Student: The target is a Streptomyces mobile element transfer protein, or possibly one domain of it: MSHKVTVNAYHPDSTVCPPEHKYTTSNRPLTDGCPGRTVFFAICACGSWSSTASATKGYAAEMGRRHRAASR

The starting binder is an antibody Fv: VH: EVQLLESGGGLVRPGGSLRLSCAASEFISIFYDLVWVRQAPGKGLEWVSAIRLIIDTTYYADSVKSRFTISRDNSKNTLYLQMNSLRAEDTAVYYCARQLVGEGVPDELWGRGTLVTVSS VL: QSVLTQPPSVSAAPGQKVAVSCSGSSSNIGSNYVSWYQQLPGTAPKLLIYDNNKRPSGIPDRFSGSKSGTSATLGITGLQTGDEADYYCGTLDDSYTNGVFGGGTRLTVL

Modelled complex:
């Protein structure tokens, strides 16, 4: 069973923000048609774990690292 | 404002089954978990089961594993708790609630509860 | 018995202050956010504090929360007779998937 963790950004409508969308350092969208990203989740390939909702990518990634470490 | 309403409680004999429903007045975002919490008469709160909508996964307290099944019908905005092999210690008021994903405990959105009595 | 330990009861006079403790471990309180709930007689629980020390809209600032190490504390100042209720702490358990509540504390306002 893989414990690969992916951090997804989400649009307000709960869709995953594509990784190719671009943003300013203050998180304002630069890609045409992007409604912005409101929340980040770390999702484990194991299918049984996700992080809490995070305002930042870094915090979601840190939660993912803890999950991987605990799963060894 | 979103509201949660439980139903399906009642009297059942040990070894019996019962299905609880929790109707939500509006769709609940995948950014939340939906959870069942119970309270035996005169006792404290006990977390029972949750469904994590973002990954469509279910979790159970050890005391109810293999006997209870949480599920959801999105078309009806309804959460269910199927309770099998009921025991006297399952007697409680059962609340449904909303919780932020990964917080482990409910936020401000609770139902008013439904009573389950397991007695001979 | 809960892995989160609360005193069974606390009491104080109207206008006074009280603290309700919640003791756990590094794997629950120490690693996770703590919430507090008020349960008035005959009613569903009501969220008082989330994320250790934040109040939802409508909760007055005489209710406060804090966390230190593996313990959390609910503070109530300016006690009113309407505060007489049971109080529960709650957090994520050591599985990081399930919730757990403390055993509850009954507040009596004398």
């Amino acid at each position: 069973m893989s414990h690969k963790v992916t951090v997804n950004a989400y649009h307000p409508d709960s869709t995953v923000c594509p990784p190719e969308h671009k943003y300013t350092t203050s998180n304002r969208p630069l890609t045409d048609g992007c409604p912005g990203r409101t929340v980040f989740f770390a999702i484990c390939a194991c299918g049984s774990w996700s992080s809490t909702a995070s305002a930042t990518k870094g915090y979601a990634a840190e939660m993912g690292r803890r999950h991987r470490a605990a799963s060894r | 404002e979103v509201q949660l309403l439980e139903s399906g409680g009642g009297l059942v004999r040990p070894g019996g089954s019962l299905r609880l429903s929790c109707a939500a007045s509006e769709f609940i975002s995948i950014f939340y978990d939906l959870v069942w919490v119970r309270q035996a008469p005169g006792k404290g709160l006990e977390w029972v089961s949750a469904i994590r909508l973002i990954i469509d996964t279910t979790y159970y307290a050890d005391s109810v594993k293999s006997r209870f099944t949480i599920s959801r019908d999105n078309s009806k905005n309804t959460l269910y708790l199927q309770m099998n092999s009921l025991r006297a210690e399952d007697t409680a008021v059962y609340y449904c609630a909303r919780q932020l994903v990964g917080e482990g405990v409910p936020d401000e959105l609770w139902g008013r509860g439904t009573l389950v009595t397991v007695s001979s | 018995q809960s892995v989160l330990t609360q005193p069974p009861s606390v009491s104080a006079a109207p206008g006074q202050k009280v603290a309700v403790s919640c003791s756990g471990s590094s794997s629950n309180i120490g690693s996770n956010y703590v919430s507090w709930y008020q349960q008035l007689p005959g009613t569903a629980p009501k969220l008082l504090i989330y994320d250790n020390n934040k109040r939802p809209s409508g909760i007055p600032d005489r209710f406060s929360g804090s966390k230190s190490g593996t313990s959390a504390t609910l503070g109530i100042t300016g006690l009113q007779t309407g505060d007489e209720a049971d109080y529960y702490c709650g957090t994520l358990d050591d599985s990081y998937t399930n919730g757990v509540f403390g055993g509850g504390t009954r507040l009596t306002v004398l």

Where do they meet?

Tutor: The site spans target strand residues Tyr10, Val39, Phe41 and Ile43, loops around Ser14 and from Gly47 to Thr56, and nearby helical residues. H: and L: mark the binder's heavy and light chains, each numbered sequentially. Structures and binding outcomes here are all computed, not measured. Each trial is compared with the template, the best design so far.

Student: The first trial changes H:Arg52 to Gln and L:Tyr96 to Phe. Would that disrupt binding?

Tutor: The arginine, in CDR-H2, hydrogen-bonds to the backbone of target Ser50, while the CDR-L3 tyrosine has no stable contact. Yes, predicted binding is severely disrupted. No reliable pose emerges, and neither edit can be blamed alone.

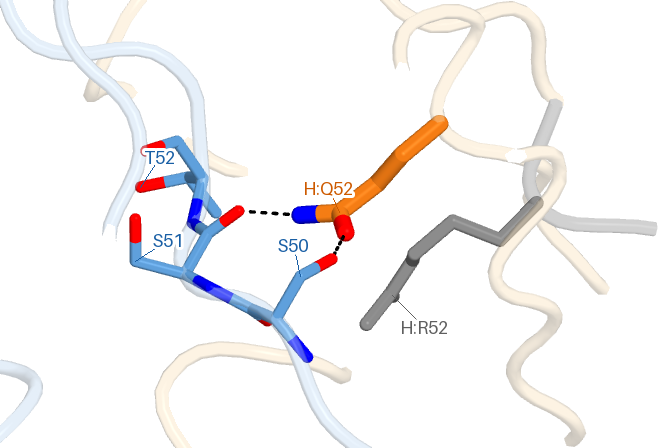
H:Arg52 to Gln near target Ser50, Ser51 and Thr52, with the old side chain gray, the new orange and target residues blue. Here and below, any dashes link polar atoms that lie close in one sampled model; the text follows the consensus of the predictions, so the two can differ.

Student: Does H:Arg52 to Ser, alone at that Ser50 contact, reduce affinity?

Tutor: Yes, predicted affinity falls steeply, leaving the pose uncertain. Serine is probably too short to replace arginine's hydrogen bond.

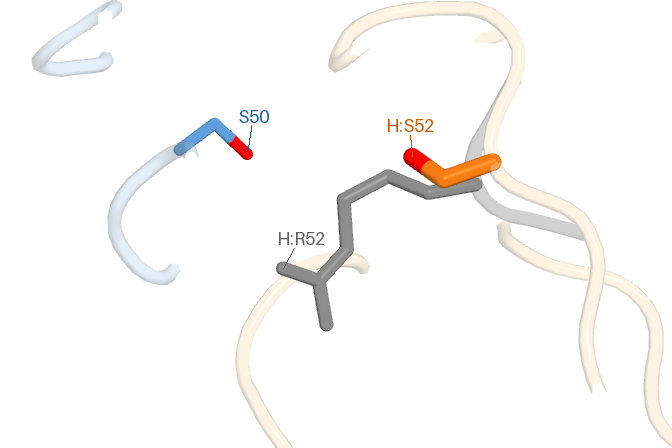
H:Arg52 to Ser near target Ser50, overlaid on the template's pose.

Student: Is H:Ile55 to Leu with H:Tyr59 to Pro harmful or helpful?

Tutor: In CDR-H2, the isoleucine packs against target Ile43 and Ser48 through Ser50; the tyrosine rests on Ser48 and bonds to its backbone. Very harmful, the prediction says, with no dependable pose. Proline cannot donate that bond, though leucine's different branching may also matter.

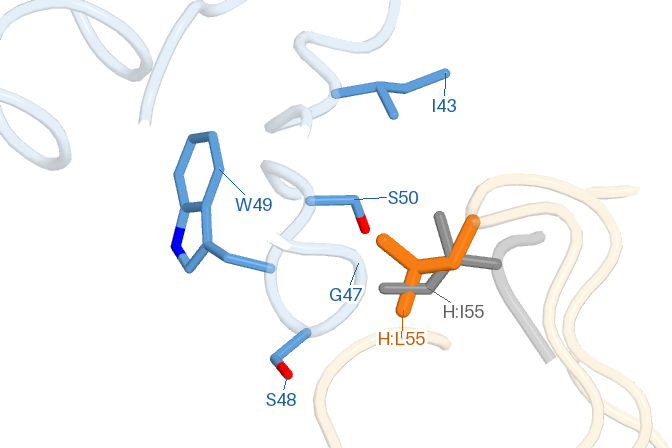
H:Ile55 to Leu near target Ile43 and Gly47 through Ser50.

Student: Would H:Phe31 to Tyr with H:Arg52 to His disrupt binding?

Tutor: The CDR-H1 phenylalanine contacts target Tyr10, Ser14, Val39 and Phe41, and the arginine holds Ser50. Yes, modelled binding suffers badly and the placement is unclear. Losing arginine could suffice, but the effects aren't separated.

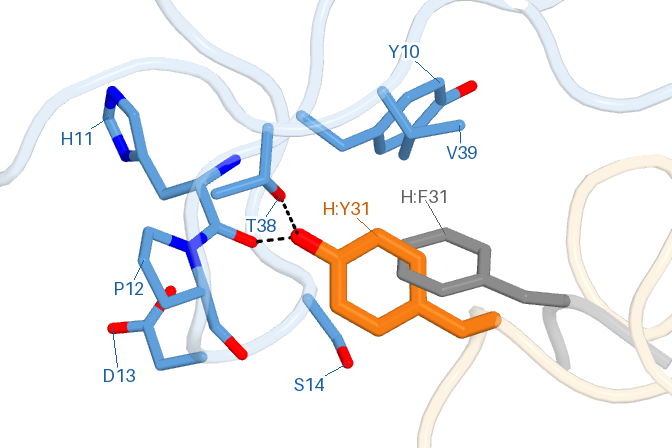
H:Phe31 to Tyr near target Tyr10 through Ser14, Thr38 and Val39.

Student: Does L:Tyr33 to Ile with L:Tyr96 to Asp reduce affinity?

Tutor: L:Tyr33, in CDR-L1, grazes target Tyr59, and L:Tyr96 has no lasting partner. No, predicted affinity increases, and this becomes the template. The isoleucine makes no consistent contact, but the aspartate hydrogen-bonds to target Trp49, plausibly adding an anchor. H:Arg52 gains another bond to target Ser50, while H:Thr57 loses one to target Gly47.

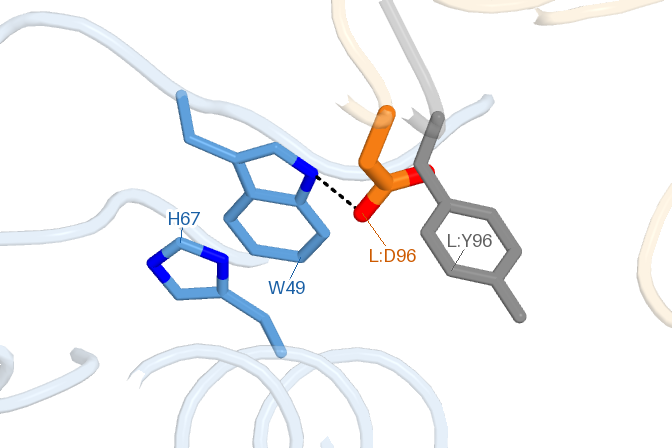
L:Tyr96 to Asp near target Trp49 and His67.

Student: Is H:Arg52 to Ser harmful or helpful now?

Tutor: Here arginine bonds to both the backbone and side chain of target Ser50. The edit is predicted to be very harmful. No convincing pose remains, so the light-chain edits apparently cannot compensate.

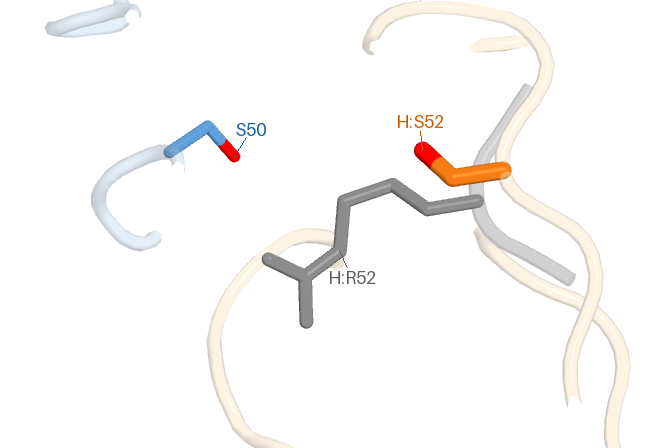
H:Arg52 to Ser beside target Ser50.

Student: Would L:Asp96 to Val, at the Trp49 contact, disrupt binding?

Tutor: Yes, predicted binding weakens greatly. Valine finds no regular partner, and H:Tyr59 stops packing against target Ser48, although H:Thr57 regains its bond. This suggests that the small, hydrogen-bonding carboxylate matters.

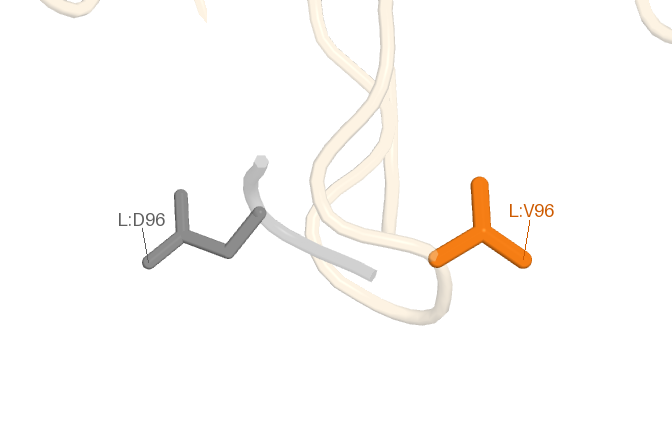
L:Asp96 to Val, with the template overlaid on the variant's pose and no target residue close enough to draw.

Student: Does H:Arg52 to Ser with H:Tyr59 to Asn reduce affinity?

Tutor: They hold target Ser50 and Ser48, respectively. Yes, computed affinity drops sharply, without a trustworthy pose. Serine does that alone, so we learn little about asparagine.

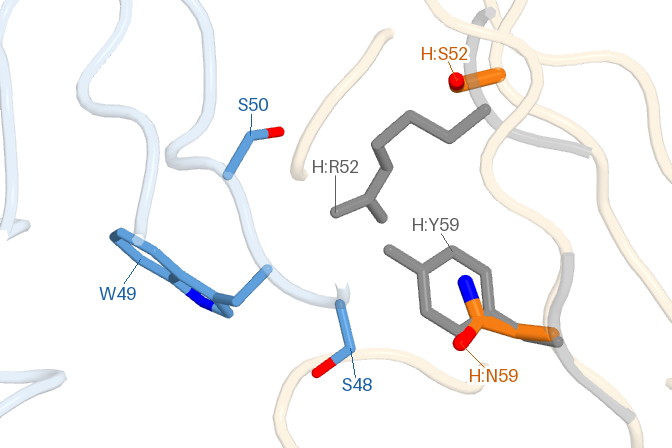
H:Arg52 to Ser and H:Tyr59 to Asn near target Ser48 through Ser50, overlaid on the template's pose.

Student: Is H:Ile55 to Ser harmful or helpful?

Tutor: Isoleucine lies against target Ile43 and Ser48 through Ser50. The change looks very harmful in the model, which cannot settle on a pose. Small, polar serine probably leaves that surface uncovered.

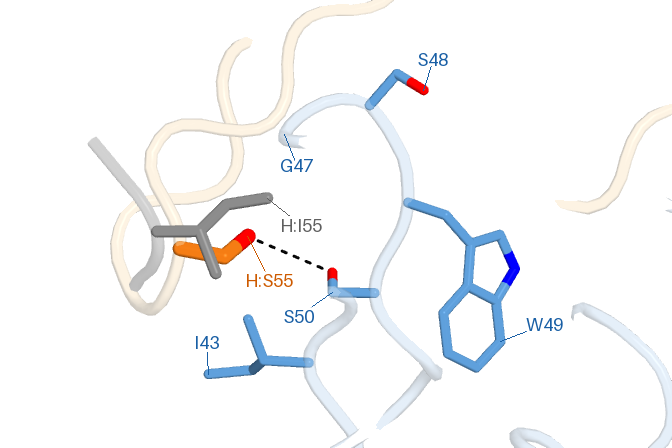
H:Ile55 to Ser near target Ile43 and Gly47 through Ser50.

Student: Would H:Ile54 to Tyr disrupt binding?

Tutor: This CDR-H2 residue sits against target Tyr10 and Phe41. Yes, a severe loss is predicted, with no credible pose. A tyrosine ring may be too bulky beside those aromatics.

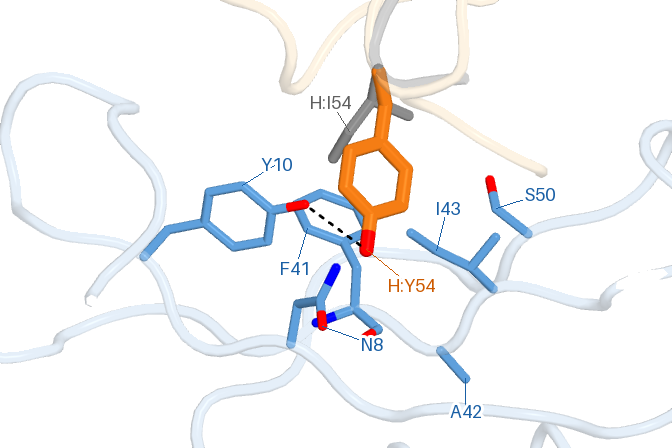
H:Ile54 to Tyr near target Tyr10, Phe41, Ile43 and Ser50.

Student: Does H:Tyr59 to Glu with H:Val101 to Ile reduce affinity?

Tutor: The tyrosine holds target Ser48, and the CDR-H3 valine touches target Phe41. Yes, expected affinity is much lower. The new isoleucine reaches target Phe41 and Thr52, and H:Ile54 adds target Ile43, but glutamate has no stable contact and H:Arg52 loses both Ser50 bonds. Losing that grip on the loop probably outweighs the added packing, whichever edit causes it.

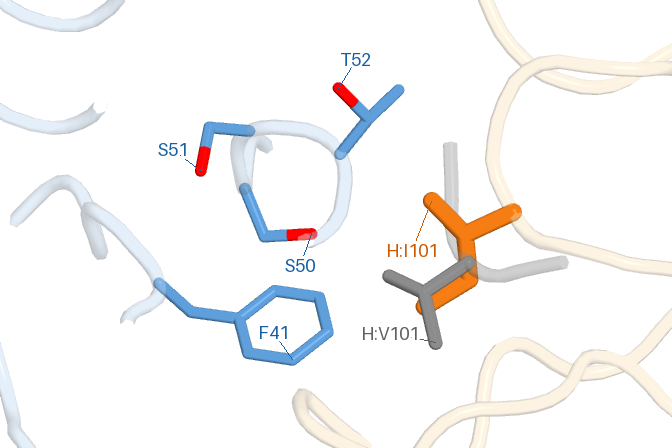
H:Val101 to Ile near target Phe41 and Ser50 through Thr52.

Student: Is H:Phe31 to Leu with H:Ile54 to Thr harmful or helpful?

Tutor: Both original residues pack against target Tyr10 and Phe41. The pair is predicted to be very harmful, and the pose is unresolved. Together the edits may strip too much nonpolar surface from that patch.

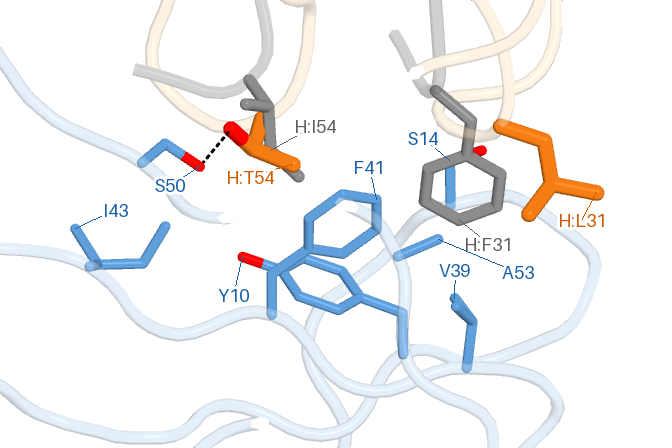
H:Phe31 to Leu and H:Ile54 to Thr near target Tyr10, Ser14, Val39 and Phe41.

Student: Would H:Ile54 to Leu, against that same aromatic pair, disrupt binding?

Tutor: No, it enhances predicted binding and joins the template. Leucine keeps both partners, while H:Arg52 loses its bond to the target Ser50 backbone. The contacts don't explain the gain; perhaps leucine's shape fits better.

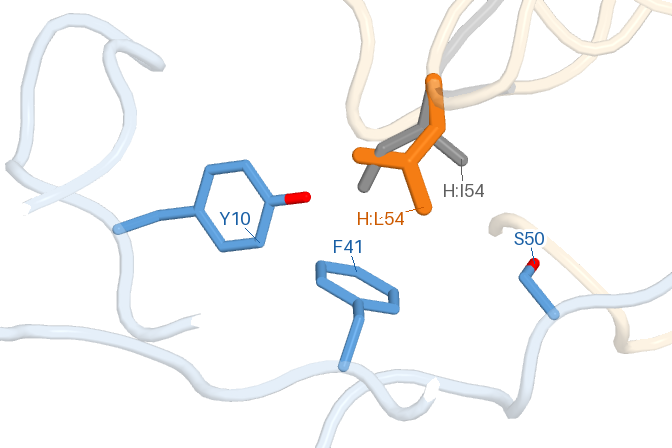
H:Ile54 to Leu near target Tyr10, Phe41 and Ser50.

Student: Does H:Phe31 to Asn reduce affinity?

Tutor: The ring covers target Tyr10, Ser14, Val39 and Phe41. Yes, modelled affinity decreases. Asparagine only brushes Val39 and Phe41. H:Ile30 picks up target Tyr10 and H:Thr57 bonds to target Gly47, but these apparently cannot replace the ring.

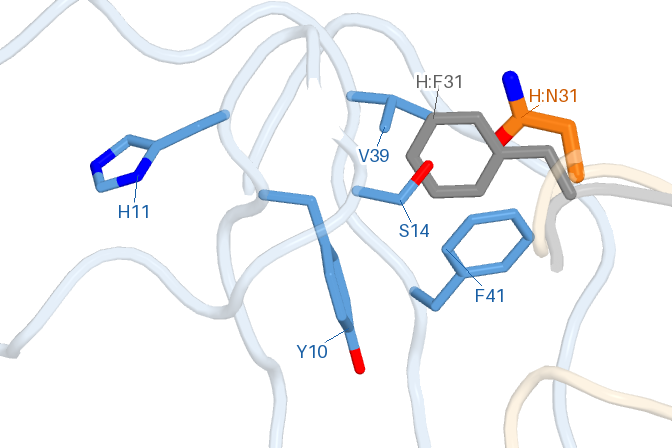
H:Phe31 to Asn near target Tyr10, His11, Ser14, Val39 and Phe41.

Student: Is H:Val101 to Gly harmful or helpful?

Tutor: Valine leans on target Phe41. The edit is predicted to be helpful and is carried forward. Glycine just skims target Thr52, and the pose shifts. H:Phe31 gains target Thr38, while H:Arg52 trades its Ser50 side-chain bond for the backbone one and packs against target Ser51. H:Ile55 loses target Ile43, and H:Tyr59 its bond to target Ser48. Less bulk or more flexibility may let the binder seat better.

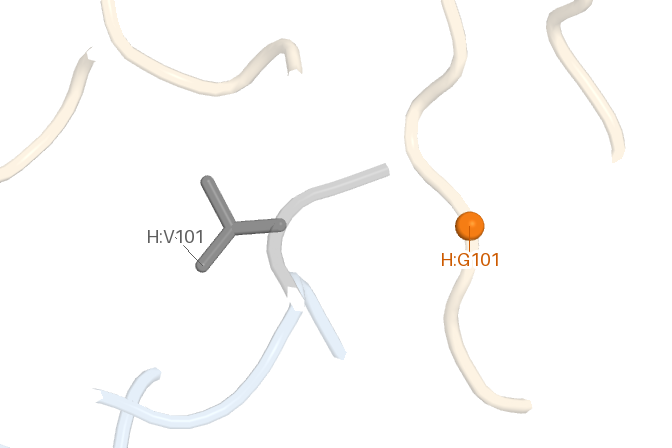
H:Val101 to Gly, with the preceding template overlaid on the variant's pose and no target residue close enough to draw.

Student: Would H:Phe31 to Tyr with L:Thr97 to Val disrupt binding?

Tutor: Phenylalanine covers its usual patch plus target Thr38, and the CDR-L3 threonine lightly touches target Trp49. Yes, predicted binding is much weaker. The new tyrosine bonds to the target His11 backbone but loses Thr38, and valine has no steady partner. H:Tyr59 regains its bond, but H:Arg52 and H:Thr57 lose packing against the target loop. Either edit might unsettle the fit.

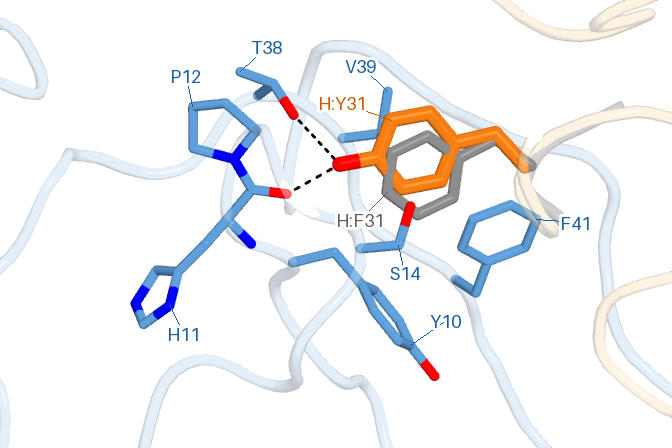
H:Phe31 to Tyr near target Tyr10, His11, Ser14, Thr38 and Phe41.

Student: Does reverting L:Ile33 to Tyr reduce affinity?

Tutor: Isoleucine now packs against target Tyr59. No, predicted affinity seems steady, and the template keeps isoleucine. Tyrosine makes the same contact, so either seems adequate; a new bond from the H:Gly102 backbone to target Thr52 brings no clear benefit.

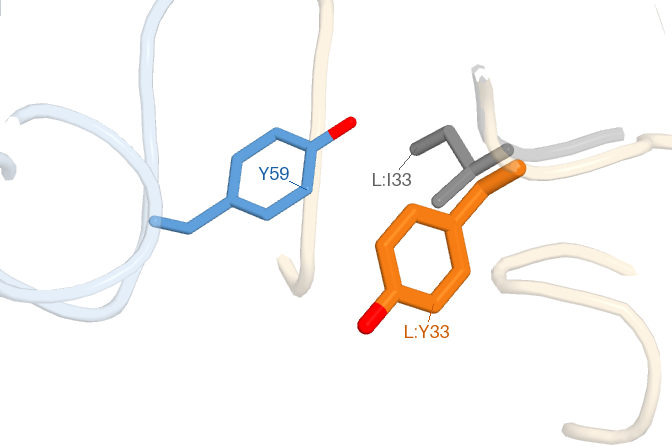
L:Ile33 to Tyr beside target Tyr59.

Student: Is H:Ile55 to Trp harmful or helpful?

Tutor: Isoleucine now rests along target Ser48 through Ser50. The prediction is very harmful, with no well-defined pose. Tryptophan probably crowds the loop; given serine's result, this position seems to need an intermediate size.

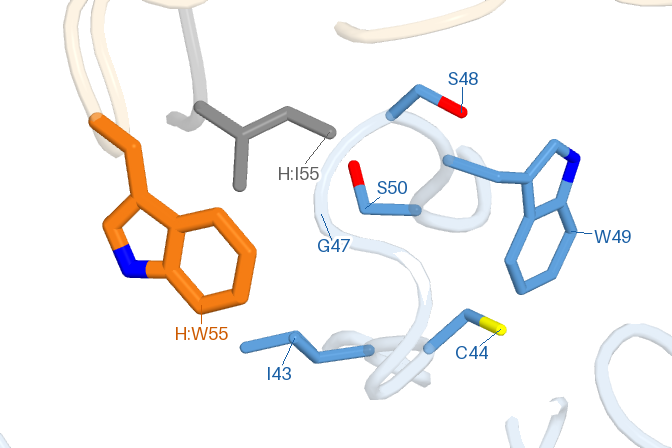
H:Ile55 to Trp near target Ile43, Cys44 and Gly47 through Ser50.

Student: Which design is best overall?

Tutor: It combines L:Tyr33 to Ile, L:Tyr96 to Asp, H:Ile54 to Leu and H:Val101 to Gly: VH: EVQLLESGGGLVRPGGSLRLSCAASEFISIFYDLVWVRQAPGKGLEWVSAIRLLIDTTYYADSVKSRFTISRDNSKNTLYLQMNSLRAEDTAVYYCARQLGGEGVPDELWGRGTLVTVSS VL: QSVLTQPPSVSAAPGQKVAVSCSGSSSNIGSNIVSWYQQLPGTAPKLLIYDNNKRPSGIPDRFSGSKSGTSATLGITGLQTGDEADYYCGTLDDSDTNGVFGGGTRLTVL

It is predicted to bind far better than the start, with a confidently modelled interface.

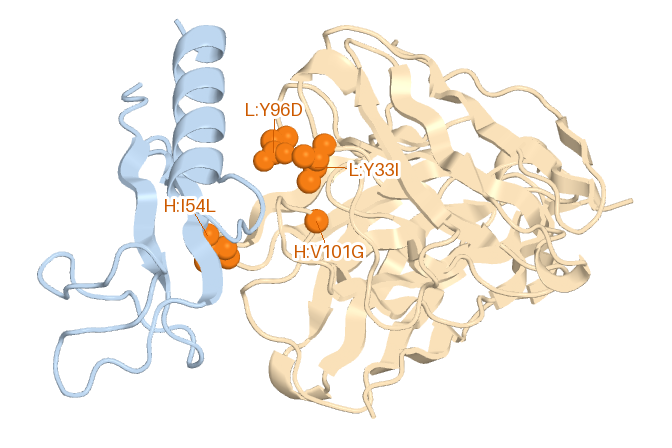
The final complex, with the target pale blue, the binder pale orange and changed side chains as orange spheres.

Student: What does this target want from a binder?

Tutor: The predictions favor nonpolar cover for target Tyr10 and Phe41, from aromatic H:Phe31 and aliphatic H:Leu54. Along target Ser48 through Thr52, they favor long, hydrogen-bonding H:Arg52 and medium-sized H:Ile55, with H:Gly101 apparently leaving room. They also favor a carboxylate at L:Asp96, which ends up bonding to target Thr52 and touching target Met63. H:Glu103 bonds to target Ser54 through Thr56, though no trial tests it.

They argue against shortening H:Arg52, small polar residues at H:31 or H:55, bulky rings at H:54 or H:55, and valine at L:96. Replacing H:Tyr59 also looks risky, though it changes only alongside other edits.